User: The target is an IPExxxVDY family protein from Sporocytophaga. Where does this 90-residue minibinder sit on it?

Target: MKTTKLVVDYEYDFEFFAIISSVKAHKLAWSINKVLSINLCKQEDIKLDFIKDWKLVITNYIYEKEYSVFRLLKNRSCESENLPKPFLVPELKEYDYFIHMSGEVMLFETAELFEKLKELQIVQYVKKIEVNKLKSKENLIF

Starting binder: SYEEEEEEYMEELEEMMDEEDLEDLEEFVAEAEESGDAAEVSAKNKRFRFEWRKRQRERAAAGGGLSQNTRRIILLLQVFLFLAIIRAAQ

Backbone model:
Amino acid sequence: MKTTKLVVDYEYDFEFFAIISSVKAHKLAWSINKVLSINLCKQEDIKLDFIKDWKLVITNYIYEKEYSVFRLLKNRSCESENLPKPFLVPELKEYDYFIHMSGEVMLFETAELFEKLKELQIVQYVKKIEVNKLKSKENLIF
Amino acid sequence: SYEEEEEEYMEELEEMMDEEDLEDLEEFVAEAEESGDAAEVSAKNKRFRFEWRKRQRERAAAGGGLSQNTRRIILLLQVFLFLAIIRAAQ
Repeated sequence: MKTTKLVVDYEYDFEFFAIISSVKAHKLAWSINKVLSINLCKQEDIKLDFIKDWKLVITNYIYEKEYSVFRLLKNRSCESENLPKPFLVPELKEYDYFIHMSGEVMLFETAELFEKLKELQIVQYVKKIEVNKLKSKENLIF
Repeated sequence: SYEEEEEEYMEELEEMMDEEDLEDLEEFVAEAEESGDAAEVSAKNKRFRFEWRKRQRERAAAGGGLSQNTRRIILLLQVFLFLAIIRAAQ
């Protein structure tokens, strides 16, 4: 999208966290459910189409409250063996998973989220990401 | 100008959104124009966009995923509503 006349900045109205963890998505989701007392459920994969008919198929777990959404997303696409950039966020390819929080009120504050996630031995590292600095930030519009 | 951009975004939304969603959008904008409380309108704007996204997720579950059109609408809707609310507050 082009904003050439009077610049109205798009607000990426979600918080985004990156996770290094070598476990499968269902194991991470189950562990997160326990430590945060939420109920992430697998939803239909997110499919992103790109110009050269490239398609990303992204594993997606969601917990939805009335006006809050918490997602666990896998960075590497399910159907990725021959894709040149098989990641939801290629500039963060060292991260295995993301947390995407949106809504009127965020479900957790950053400090609380970090404390709980760091209790999980399967979580090697967690970092809050400045979305506005990402080249791939449009991929994160759900 | 703001009015020119608003019209441009509305034209794109009219091409991409279904008629029921457009009716909801137009009704919301009309209600915003009648309100005198910008903070209340801003909060309702966030809720309106959240509800629209929820409906798209439900439709995608029935029909095979979130399209590029849906993501484009999300961005256009945010910008259009921001401009419309500013215009209504003048």

Reply: The site includes the target's loop from L6 to D13, a strand-and-loop patch around E64, Y67 and E104, and its C-terminal I141 and F142. It mixes acidic and hydrophobic side chains, faced mainly by binder helices 3 and 4. All structures here are predicted, and the outcomes come from scoring their interfaces, not from measurement. Each variant is compared with the template, the best design so far.

User: What does R71M do in binder helix 4?

Reply: It ranks lower. The arginine rests against target L48 and I141, whereas the methionine variant has no reliably predicted pose. Hydrophobic character alone seems insufficient here.

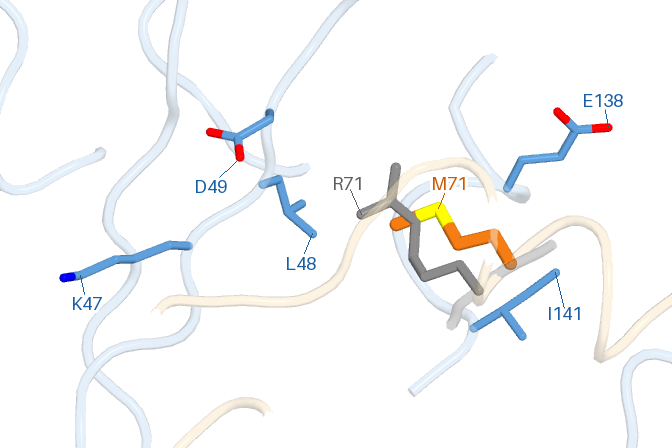
R71M near target L48 and I141, with the old side chain gray, the new one orange and target residues blue. Here and below, any dashes link polar atoms that lie close in one sampled model; the description keeps to bonds found in a majority of the models.

User: And R47F, in helix 3?

Reply: The ranking is essentially unchanged. Arginine lies against target Y67 and forms a salt bridge with target E104. Phenylalanine touches only E104, but the binder adopts a different pose, complicating the comparison.

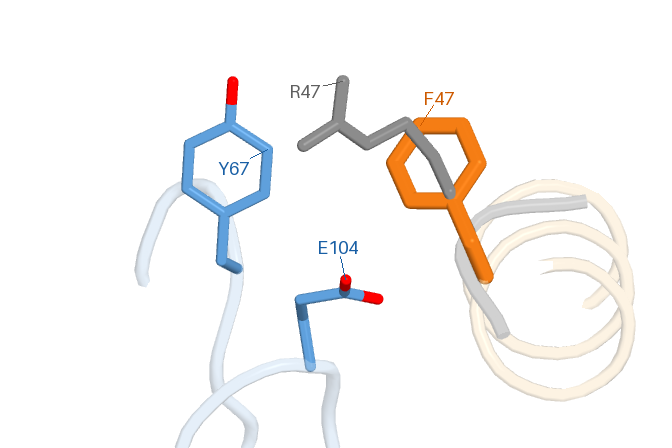
R47F beside target Y67 and E104.

User: What about A43R, a turn earlier?

Reply: It is computed to be favorable and becomes the template. Alanine makes no consistent contact, while arginine reaches target E104. Its length and positive charge plausibly suit that acidic residue.

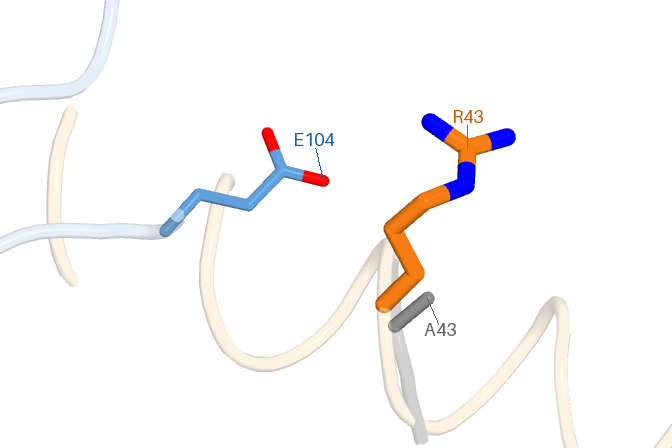
A43R with target E104.

User: How does R47A fare?

Reply: Predicted affinity is far lower. Alanine cannot reproduce the packing on target Y67 and E104 or the salt bridge to E104, and the pose becomes uncertain. Binder R43 apparently cannot compensate.

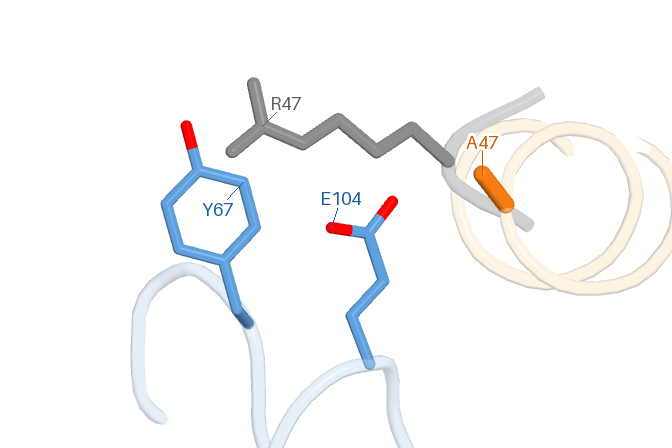
R47A near target Y67 and E104.

User: What happens with L75Y in helix 4?

Reply: This variant is inferior by the score. Leucine nestles against target Y10 and I141; with tyrosine, the binder cannot be placed confidently. The rigid ring may fit poorly.

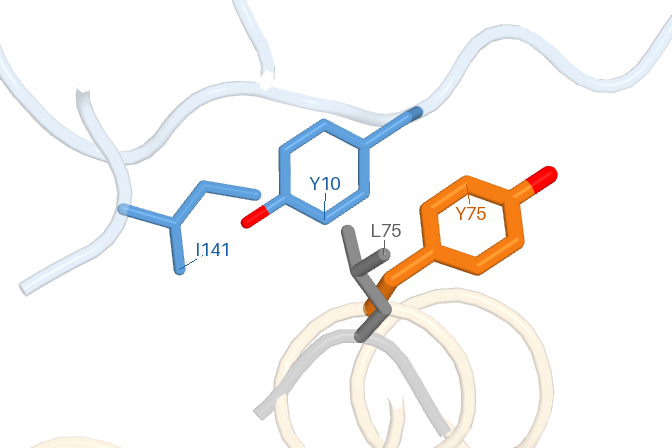
L75Y beside target Y10 and I141.

User: And E4Q, in helix 1?

Reply: It ranks level with the template and is not kept. Neither residue steadily touches the target, so this charge seems to matter little.

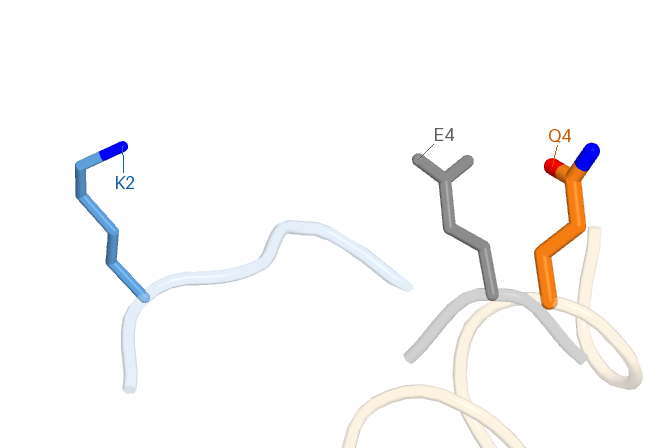
E4Q with target K2.

User: What does K54E do in helix 3?

Reply: It is computed to be strongly unfavorable. Lysine forms a salt bridge with target E64. Glutamate probably turns that attraction into repulsion, and no dependable pose emerges.

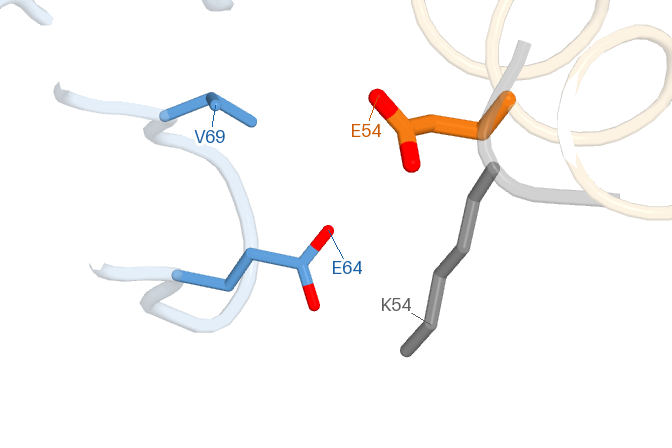
K54E near target E64 and V69.

User: How about the loop substitution L66F?

Reply: Predicted affinity is about the same, so leucine stays. Either side chain contacts target F142. Helix 4 gains packing on target L6 and V8 while binder R71 loses target I141, possibly an even trade.

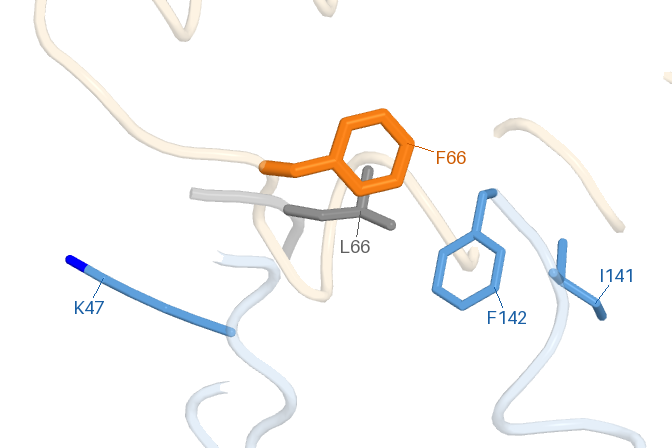
L66F beside target I141 and F142.

User: And R71Y?

Reply: It ranks lower. Arginine's packing on target L48 and I141 gives way to an uncertain pose. As with methionine, this suggests that arginine's charge or shape matters even beside hydrophobic partners.

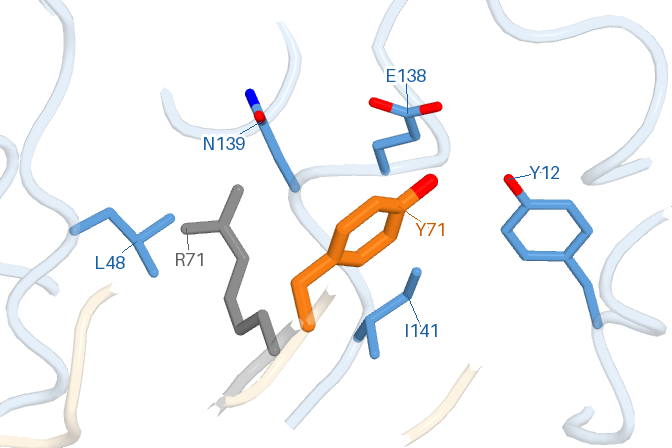
R71Y, laid onto the earlier design's pose, near target L48, E138 and I141.

User: What comes of R47Y?

Reply: Predicted affinity is lower. Tyrosine preserves packing on target Y67 and E104 but gives up the salt bridge, and contacts elsewhere rearrange. Charge appears useful in this pose; phenylalanine holds level only with a different one.

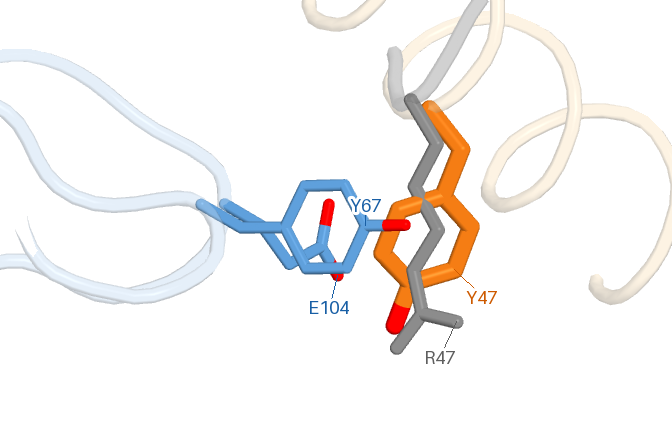
R47Y with target Y67 and E104.

User: How does K54M compare?

Reply: It is inferior by the score. Methionine loses the salt bridge to target E64 and only grazes target V69. The pose shifts, and binder F50 loses target E64 and E66. Removing the charge costs less than reversing it, consistent with an electrostatic role.

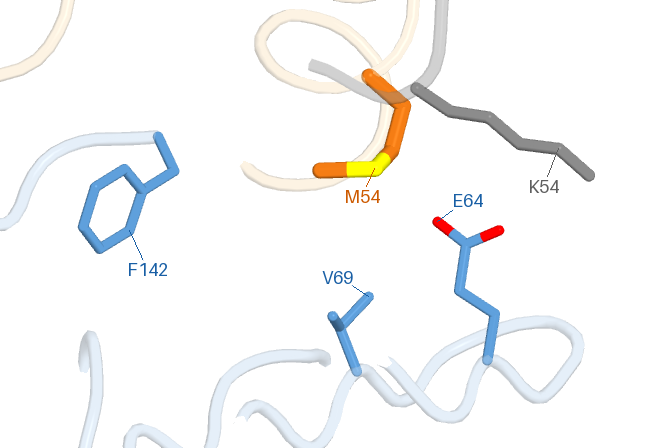
K54M near target E64, V69 and F142.

User: And its neighbor, R53M?

Reply: That is computed to be unfavorable. Arginine only brushes target Y10, D13 and F142, while methionine settles against F142. However, binder K54 loses packing on target E64, and binder I74 on target I141, which may outweigh the local gain.

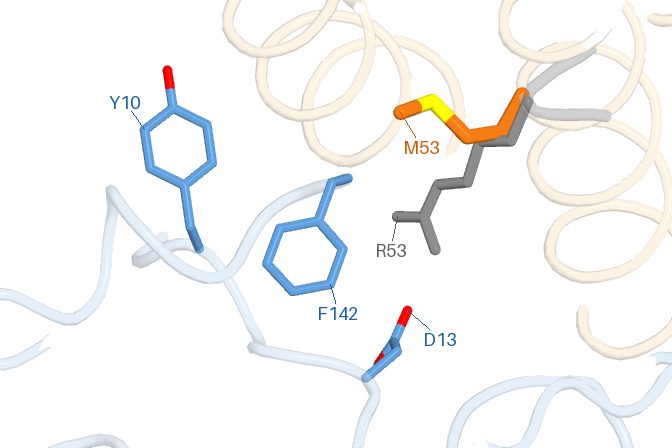
R53M beside target Y10, D13 and F142.

User: What does F82K do in helix 4?

Reply: Predicted affinity is much higher, making this the template. Phenylalanine leans on target V8. Lysine instead hydrogen-bonds to the backbone of target D9 and forms a salt bridge with E11, while binder L83 picks up V8. A flexible cation seems better matched to this acidic loop.

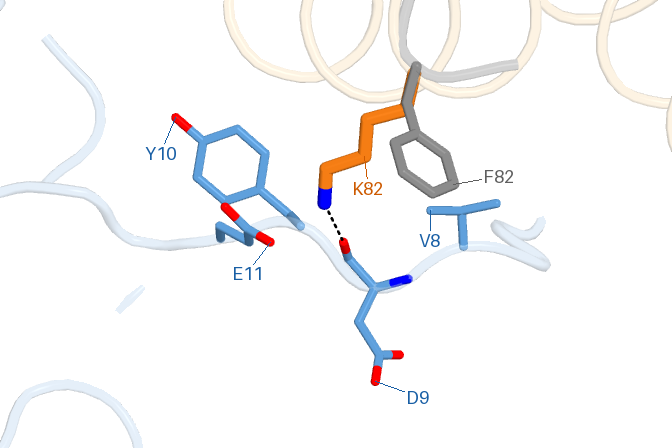
F82K along target V8, D9, Y10 and E11.

User: What about E27K in helix 2?

Reply: The ranking hardly moves, and the template stays. Neither residue has a steady target partner, so positive charge away from the interface appears to offer little.

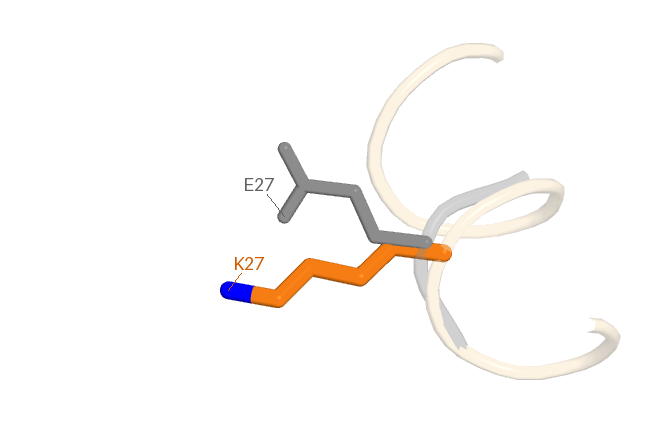
E27K, with no target residue close enough to draw.

User: What happens with Y2L, K44Q, T70H and L75R together?

Reply: The variant is superior by the score, and all four enter the template. In helix 4, L75 touches target L6 and Y10; R75 lies along target Y10 and I141, hydrogen-bonds to Y12 and forms a salt bridge with E138. Unlike tyrosine, arginine offers a flexible stem with a charged tip.

Binder H70 skims target F142, where threonine has no steady contact, and positions 2 and 44 have none before or after. R75 is a plausible contributor, but no substitution is isolated.

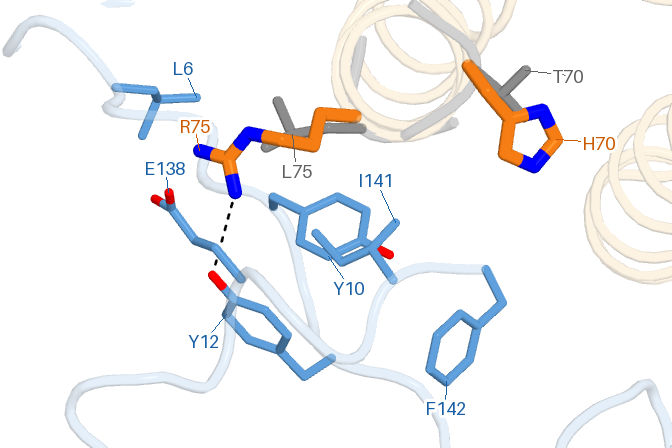
L75R and T70H among target Y10, Y12, E138, I141 and F142.

User: How does E51R fare in helix 3?

Reply: It ranks lower. Glutamate packs against target Y67 and hydrogen-bonds to it, whereas arginine scarcely reaches it. This spot probably prefers a hydrogen-bond acceptor, despite the site's overall acidity.

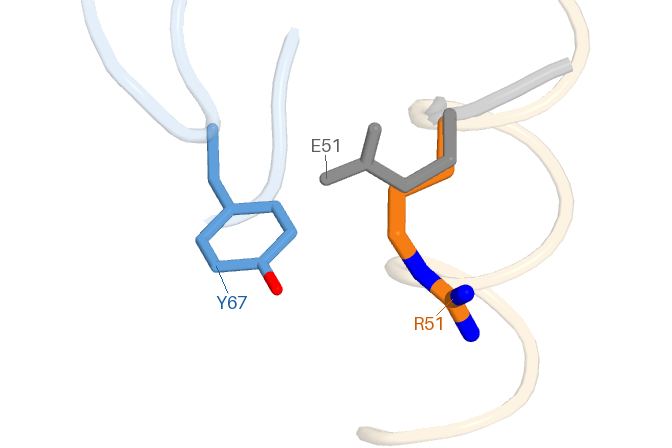
E51R beside target Y67.

User: And F50H, K54R, R57K and K82R together?

Reply: The combination is computed to be strongly unfavorable. Binder F50 spreads across target E64, E66 through V69, and G103; histidine retains Y67 packing and hydrogen-bonds to the E66 backbone. Binder position 54 nearly loses target E64. Binder K57 loses arginine's packing on target I62 and salt bridge with E64, yet remains near the target's positively charged R71. Binder R82 preserves lysine's contacts, while binder E51 loses target Y67. The damage thus appears centered on helix 3, though no single substitution can be blamed.

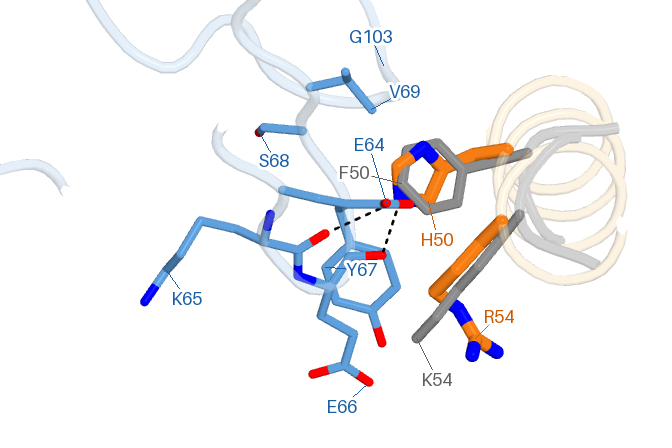
F50H and K54R near target E64, E66, Y67, V69 and G103.

User: Which design ranks highest overall?

Reply: The template carrying Y2L, A43R, K44Q, T70H, L75R and F82K. It ranks far higher than the start and has a confidently predicted interface.

Its sequence: SLEEEEEEYMEELEEMMDEEDLEDLEEFVAEAEESGDAAEVSRQNKRFRFEWRKRQRERAAAGGGLSQNHRRIIRLLQVFLKLAIIRAAQ

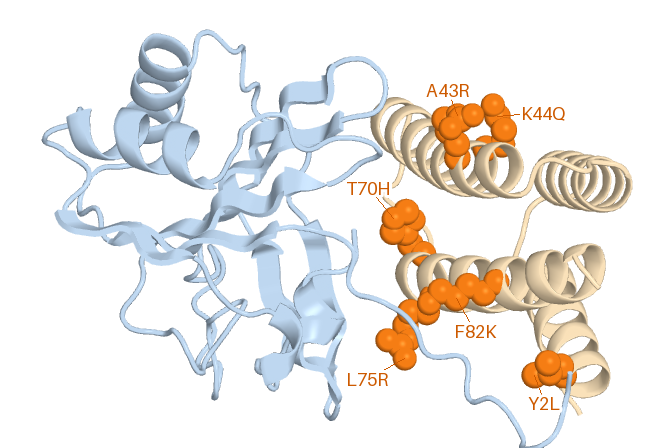
The whole final complex, with the target pale blue, the binder pale orange and side chains differing from the start as orange spheres.

User: What does this target want from a binder?

Reply: The predictions favor long, positive side chains placed beside particular target acids, supported by hydrophobic packing. On binder helix 3, that means R43 and R47 at target E104, R49 at target D13, and K54 and R57 at target E64. They also favor aromatic F50 and the acceptor E51 at target Y67, and R53 by the target's F142 backbone.

On helix 4, they favor R71 against target L48 and I141, hydrophobic I74, V79 and L83, and lysine at 82 for target D9 and E11. R75 reaching target E138 is supported only as part of a combination.

They argue against reversing the charges at binder positions 51 and 54, truncating R47, putting tyrosine at 47, 71 or 75, or using methionine at 53, 54 or 71. Even conservative-looking substitutions, made together, can sharply lower predicted affinity.